A leucine on a surface loop, cradled by the antibody's heavy chain, is the most distinctive residue of this site on a sulfotransferase family protein from Gemmobacter. All structures here are computed, and every change in binding is a prediction rather than a measurement.

The target sequence is: MPVYTIAGRRILFVHVPKTGGMAISAALQQAGDMRFDAPVRHDGHRFQPRHAAADTITSFYDTDWFDFIFLVVRDPVARAVSEYRYQRRKSGLHLARLIGFDTWLARALSRSAKDPSHRDNHFRPQTDFLLPQAQVFRYEDGLSAPLEALSALTGLDLTARLALRNPSPEPPFTPSDRSLDRLATAYRRDFETFGYPRPCP

The starting antibody Fv is: VH: QVQLQQSGAELVKPGASVKISCKASGYTFDYYTINWVKQRPGKGLEWIGQIYPGGGLTNYNGKFKGKATLTADKSSSTAYMQFSSLTSEDSAVYFCAREDLDTQRGLEYWGQGTTLTVSS VL: DIQMTQTTSSLSASLGDRVSISCRASQDVDEDLNWYQQKPDGTVKLLIHYISSLHSGVPSRFSGSGFGTDYSLTITNLEQEDIATYFCQQDDSSPWTFGAGTKLEIK

The predicted pose of the binder on its target:
Amino acid sequence: MPVYTIAGRRILFVHVPKTGGMAISAALQQAGDMRFDAPVRHDGHRFQPRHAAADTITSFYDTDWFDFIFLVVRDPVARAVSEYRYQRRKSGLHLARLIGFDTWLARALSRSAKDPSHRDNHFRPQTDFLLPQAQVFRYEDGLSAPLEALSALTGLDLTARLALRNPSPEPPFTPSDRSLDRLATAYRRDFETFGYPRPCP
Amino acid sequence: QVQLQQSGAELVKPGASVKISCKASGYTFDYYTINWVKQRPGKGLEWIGQIYPGGGLTNYNGKFKGKATLTADKSSSTAYMQFSSLTSEDSAVYFCAREDLDTQRGLEYWGQGTTLTVSS
Amino acid sequence: DIQMTQTTSSLSASLGDRVSISCRASQDVDEDLNWYQQKPDGTVKLLIHYISSLHSGVPSRFSGSGFGTDYSLTITNLEQEDIATYFCQQDDSSPWTFGAGTKLEIK
């Protein structure tokens, strides 16, 4: 998860998978330096996982060191669909190319229940990334919103650096009622905490 | 325990064919890919291709298409790589390696390697 | 094909040292960058996937970092068992490709 210095401001972007974070990271990297020199608490090593959850972040960092902490969250159903479509676009043989969404989701959630870090936190509930000091942005409100907040903080126009890629069209599909129920159960805290409507089967 | 046990060293003449095996144990063979990697002495690693036994699907590095043939026998949990028309450039150590096509976390488990020597 | 370049072919260090091994991709490989260790006996193990995520059982003295096209593997508190050749690898685009390797030796 990247730490940035932009116009002297120390910024922590908590990168939740599949919430538009690559576009945000690209804009931040153009505007400032990615930093690996933030003070660490315990073992003195300076790297962090790209999609670190809140407990991992607090084990490495004193979060009071940062001037601004933020994350982008997304409707949990849309996030799961985005992960499926992303895996279908990758090279090589991938499960998402071989099976439908409902079968793929059931397997993914079962594995995530046994190992919360499954697929590098890509299936982890978004509430696991939430720090008390973090400002929460919703993907559905537009990715310019976090960059506008950062522009106000830094005095730079970061919104001009936002490059949105149009994804290749994928055939439309509707998750089954069973899959919607699985998502509602697995991500119950996401729906409640971030104010997303729970799916009705 | 996940284990990939490869067949022993091969010494063959140019123009021959060879079939190298990779026997899997400790997991459900049908649910993972087996990947094959070439290493010539003092050289780096080259990915040859992969096979998904559960669906009978293959994906090859174009450099090895027509040279290598990947197969699997689900009943014996064994993957095979067959070479034809061998030349001295095929002398190398060949590894099989498992990837979980679900997590896509790279080649997590490797066989011990099989040395192939093509002697003129 | 995506070329993976490890410009340092060999590296000498002392026990307890901190070393870093560089890897450059010919294009952005997103998060699809892995590191492998090959011991002198020829055995190969995955160390790191997704740039910085340690594989199960890998000691925490190993770390990975990078973004875009520039990546590194760092080993702290170097131990005798770390004598090996280290390869970066991308699995973003087929064919999957490896760097030429960096051989680590203890002086």

Numbering runs sequentially along each chain. H: and L: mark the binder's heavy and light chains, and unprefixed residues belong to the target. At the start, CDR-H1 and CDR-H2 enclose that leucine, Leu93, while CDR-H3 reaches Leu95 and the helical pair Arg107 and Arg111. Acidic CDR-L1 faces Arg50 and Lys90. Each round mutates the template, the best design so far, and is judged against it.

The first round, H:T103L in CDR-H3, is predicted to weaken binding. The threonine rests against His118 and hydrogen-bonds to Arg119 through its backbone. The leucine variant cannot be placed reliably, so a poor fit to these polar surroundings is only a guess.

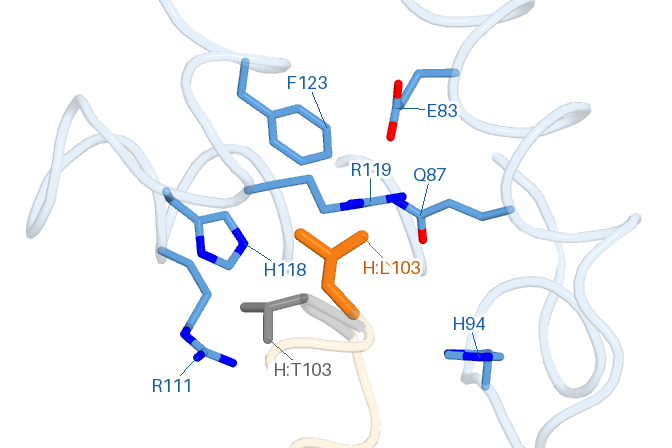
H:T103L is shown near Arg111, His118 and Arg119, with the old side chain gray, the new one orange and target residues blue. Only one of the repeated predictions is pictured each time, with dashes for its possible hydrogen bonds; the discussion ignores those that don't recur across predictions.

H:T103E with L:D92N in CDR-L3 is favored by the calculation. The glutamate stays against His118, hydrogen-bonds to it and to the Arg119 backbone, and forms a salt bridge with Arg111. L:Asn92 adds a main-chain hydrogen bond to Ser91. An acid plausibly suits this basic patch better than threonine or leucine, although either mutation could be responsible. Both enter the template.

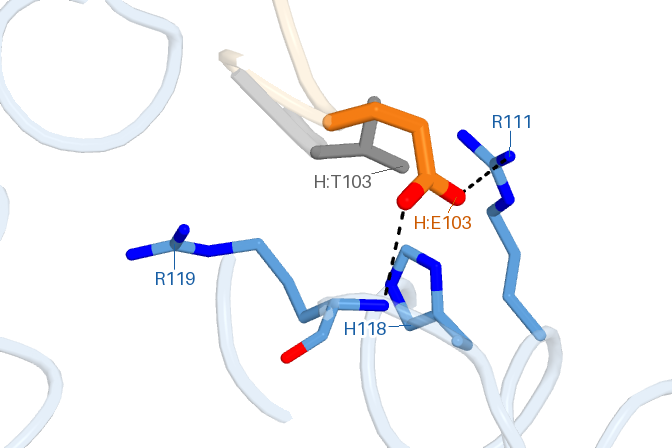
H:T103E is shown with Arg111, His118 and Arg119.

With H:R105S in CDR-H3 and L:S56I in CDR-L2, predicted binding is stronger. The arginine only grazes Ser117, Arg119 and Asp120, and neither new residue holds a lasting contact. The bridge from H:Glu103 to Arg111 even disappears, so the contacts leave the gain unexplained. Both mutations are kept.

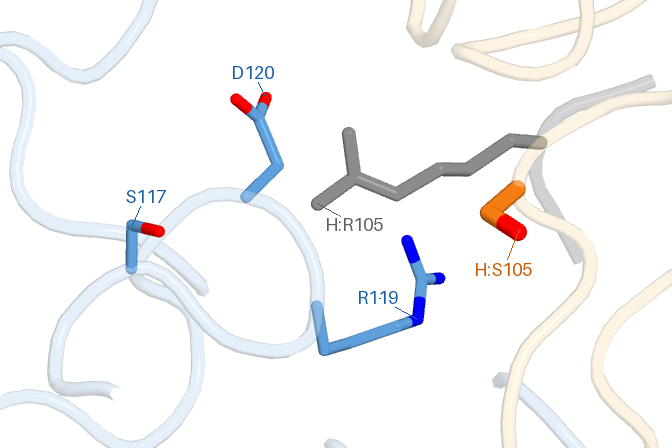
H:R105S is shown with Ser117, Arg119 and Asp120.

Combining H:F29S in CDR-H1, the reversion H:S105R and L:E31D in CDR-L1 is computed to be favorable. In a shifted pose, H:Arg105 pairs with Asp115, and H:Ser29 brushes Arg107. L:Asp31 gives up the glutamate's hydrogen bond to His122 and lies against Arg50 and the like-charged Asp120. H:Tyr31 now packs on Leu95 and Ile99, and H:Glu103 regains Arg111 as H:Asp100 loses it. The value of H:Arg105 may therefore depend on the pose. All three mutations carry forward.

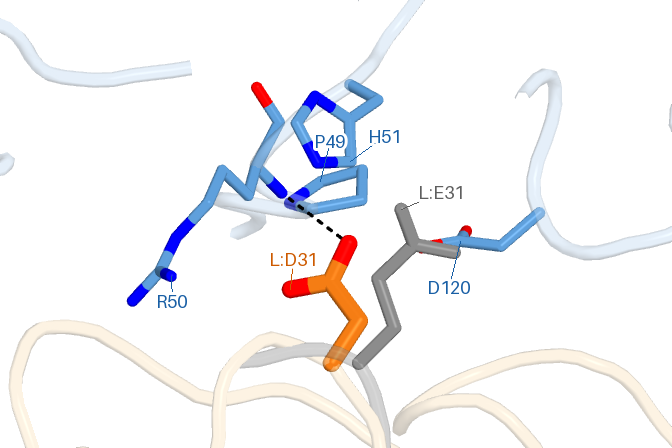
L:E31D is shown near Arg50, His51 and Asp120, with the old binder laid onto the new pose.

The variant carrying H:D102E in CDR-H3 and L:D30S in CDR-L1 is predicted to bind worse. H:Asp102 bridges both Arg107 and Arg111, whereas the longer glutamate keeps only Arg107 and leans on Leu95. The serine surrenders a salt bridge to Arg50. Either loss of charge pairing could account for the result, and the template stands.

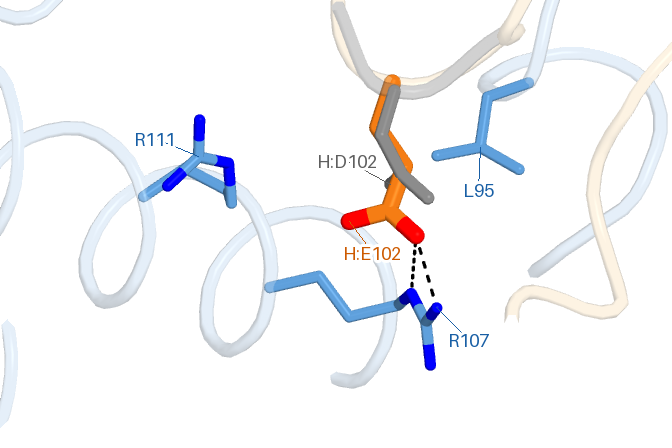
H:D102E is shown with Leu95, Arg107 and Arg111.

H:D102V with L:D31N is strongly disfavored by the calculation. Valine cannot pair with the arginines and scarcely reaches Arg107. The asparagine hydrogen-bonds to Arg50 and removes the like charge beside Asp120, but any benefit seems outweighed. The bridge from H:Arg105 to Asp115 is also lost.

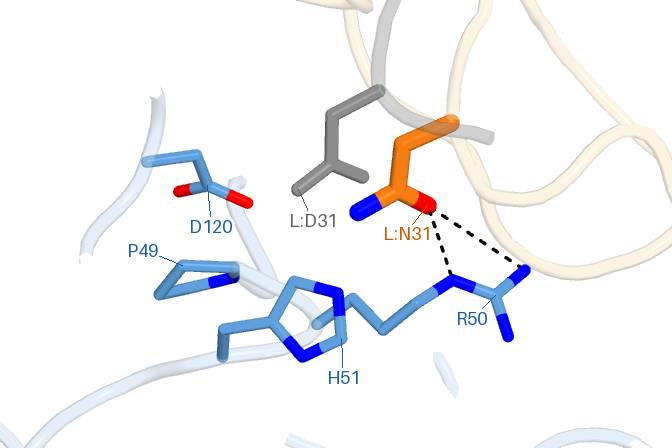
L:D31N is shown near Arg50, His51 and Asp120.

On its own, H:Q104L in CDR-H3 is predicted to weaken binding. Glutamine hydrogen-bonds to His94 and Arg119, while leucine can only pack, here against Gln87 and Arg119. The pose moves, and salt bridges to Asp115 and Arg50 break. The polar amide probably helps hold the loop in register.

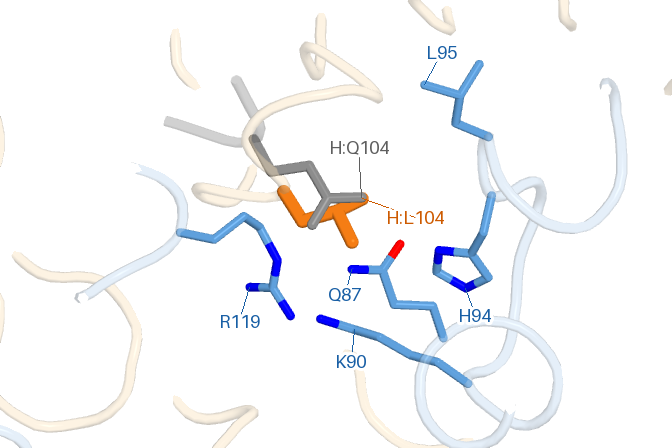
H:Q104L is shown near Gln87, His94 and Arg119.

Predicted binding is much weaker with H:T33A in CDR-H1 and L:S94D in CDR-L3. Alanine loses the threonine's contact with Leu93. The aspartate keeps the serine's contacts with Ser91 and adds a hydrogen bond. Thinner packing around Leu93 is a plausible cause, but so is the cost of desolvating an unpaired charge.

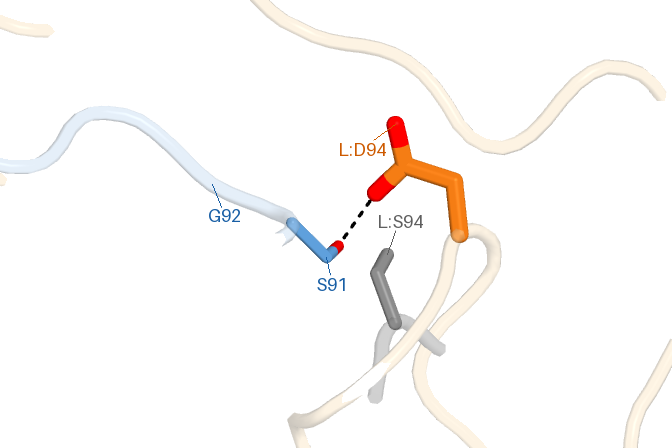
L:S94D is shown with Ser91 and Gly92.

The single mutation L:V29T in CDR-L1 is predicted to strengthen binding. Neither side chain makes steady contact with the target, yet L:Ser52 now packs on Phe47, and the framework residue L:Phe67 on Pro2 and Arg50. The effect appears indirect, perhaps a change in how the loop settles. The threonine joins the template.

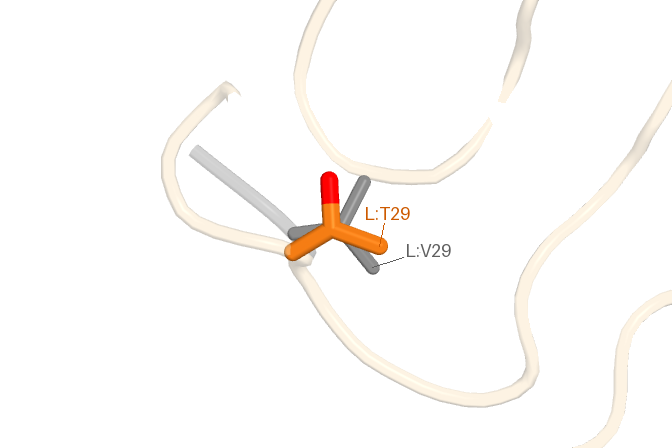
L:V29T is shown, with no target residue close enough to be drawn.

H:Y31D in CDR-H1, together with L:D31E, is computed to be highly unfavorable. The tyrosine covers Leu95, Ile99 and Arg107, and its replacement offers only a salt bridge to Arg107. L:Glu31 retains the aspartate's bridge to Arg50, but the pose shifts, parting H:Glu103 from Arg111 and L:Asp28 from Arg50. A new ion pair may be poor compensation for lost hydrophobic cover.

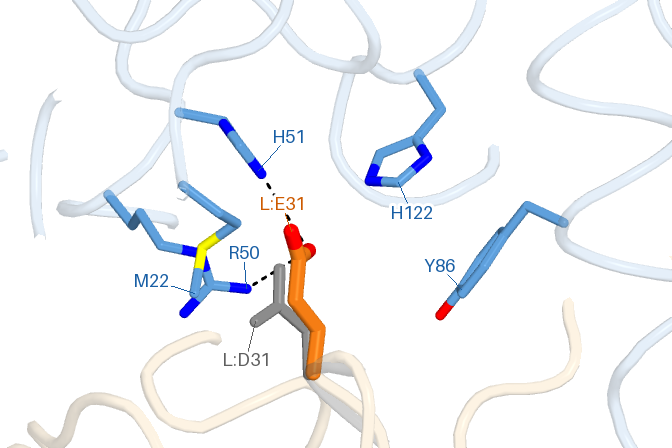
L:D31E is shown near Arg50, His51 and Tyr86, with the old binder laid onto the new pose.

A design with H:L101R and H:D102W in CDR-H3 and L:S93R in CDR-L3 is predicted to bind far worse. H:Arg101 trades the leucine's contact with Leu95 for one with Leu93. The tryptophan lies across Arg107, Ala108 and Arg111 without neutralizing the arginines. L:Arg93 skims Arg89 and Lys90, where serine skimmed Ser91. Making the binder more positive probably works against this basic surface.

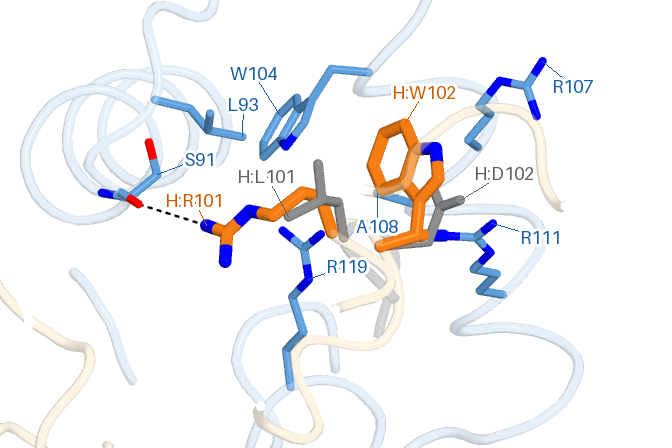
H:D102W and H:L101R are shown near Leu93, Arg107, Ala108 and Arg111.

The calculation disfavors H:T58D in CDR-H2 combined with H:D102A. Position H:58 remains at the fringe of Leu93, although neighboring H:Asn59 loses its contact there. Alanine forfeits the salt bridges to Arg107 and Arg111, which seems the likelier cause.

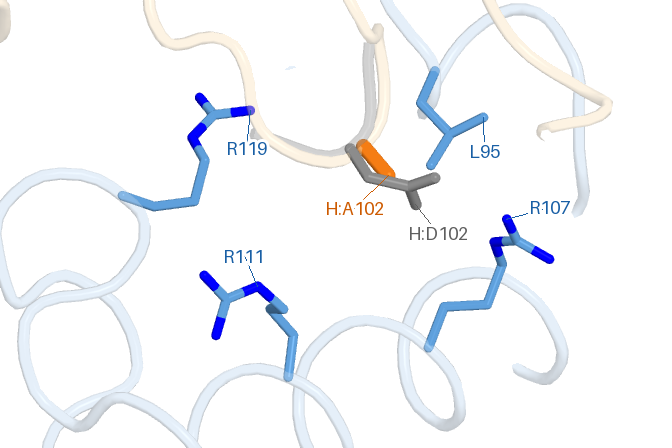
H:D102A is shown near Leu95, Arg107 and Arg111.

H:L101Y with H:R105K is predicted to weaken binding greatly. In the template, the leucine packs on Leu95 and the arginine pairs with Asp115. The variant has no dependable pose, so its contacts cannot explain the loss.

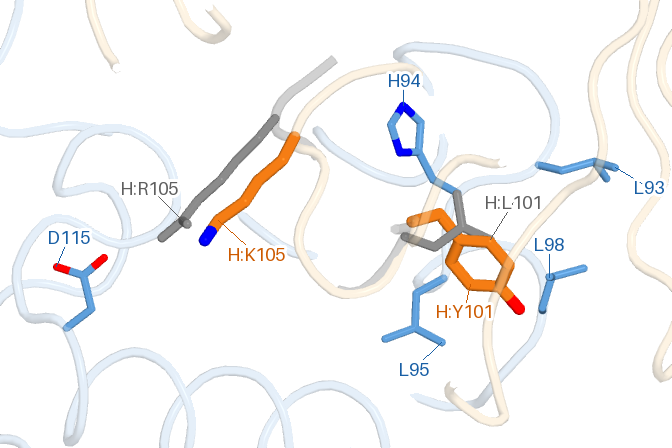
H:L101Y and H:R105K are shown near Leu93, Leu95 and Asp115.

Pairing H:D102E with the reversion L:T29V leaves predicted binding much weaker. This time the glutamate bridges both arginines, so missing charge pairs cannot be its general fault. In both glutamate variants it packs on Leu95 while H:Leu101 loses that contact, suggesting that the longer side chain displaces its neighbor. L:Val29 makes no steady contact, but it undoes an earlier gain and may share the blame.

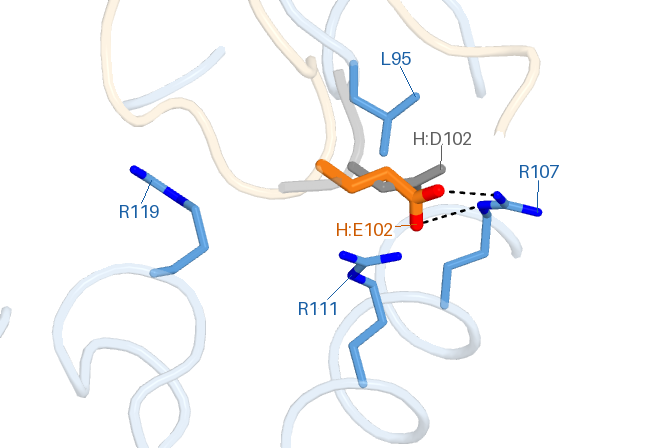
H:D102E is shown with Leu95, Arg107, Arg111 and Arg119.

L:D30N with L:N92D leaves predicted binding essentially unchanged. L:Asn30 loses the aspartate's hydrogen bond to Tyr86, while L:Asp92 turns a glancing contact with Lys90 into a salt bridge. The effects may cancel, or both may be small. The template is retained.

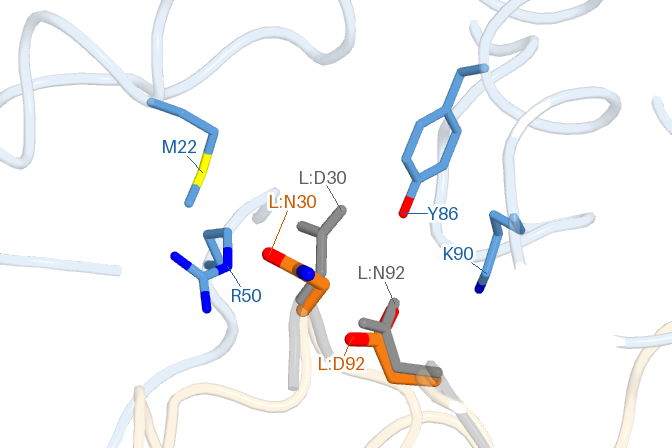
L:N92D and L:D30N are shown near Arg50, Tyr86 and Lys90.

H:D102Q with L:D31R is computed to be very unfavorable. Glutamine hydrogen-bonds to Arg107 but replaces neither of the aspartate's salt bridges. L:Arg31 pairs with Asp120 at the price of facing Arg50, the aspartate's former partner, with a like charge. Both mutations plausibly erode charge complementarity.

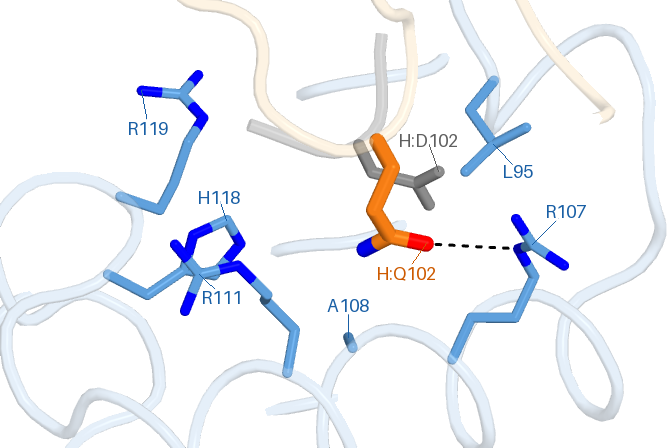
H:D102Q is shown near Leu95, Arg107 and Arg111.

The best design is the template established by L:V29T, which also carries H:F29S, H:T103E, L:E31D, L:S56I and L:D92N. It is predicted to bind far better than the starting antibody, and its interface is modelled with confidence.

Its sequence is: VH: QVQLQQSGAELVKPGASVKISCKASGYTSDYYTINWVKQRPGKGLEWIGQIYPGGGLTNYNGKFKGKATLTADKSSSTAYMQFSSLTSEDSAVYFCAREDLDEQRGLEYWGQGTTLTVSS VL: DIQMTQTTSSLSASLGDRVSISCRASQDTDDDLNWYQQKPDGTVKLLIHYISSLHIGVPSRFSGSGFGTDYSLTITNLEQEDIATYFCQQDNSSPWTFGAGTKLEIK

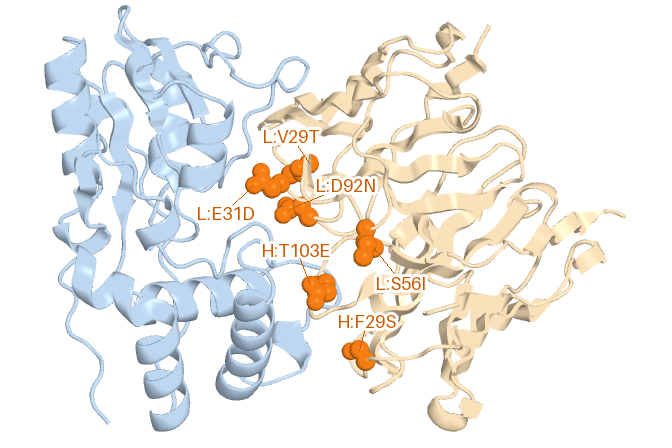
The final complex is shown with the target pale blue, the binder pale orange and the side chains that differ from the start as orange spheres.

For this target, the predictions favor acids placed precisely against basic residues. H:Asp102 and H:Glu103 serve Arg107 and Arg111, while L:Asp28, L:Asp31 and L:Asp32 meet Arg50 and Lys90. Every design replacing H:Asp102 is predicted to bind worse, even with glutamate, although each also carries another mutation. The hydrophobic patch from Leu93 to Ile99 appears to want close packing from H:Tyr31, H:Thr33, H:Tyr52 and H:Leu101, with H:Arg105 reaching Asp115 nearby. Single mutations support a polar glutamine at H:104 and a threonine at L:29, just behind the contact surface. The calculations argue against leucine at H:103 or H:104 and, less directly, against adding arginines beside the target's own or trading hydrophobic cover for charge.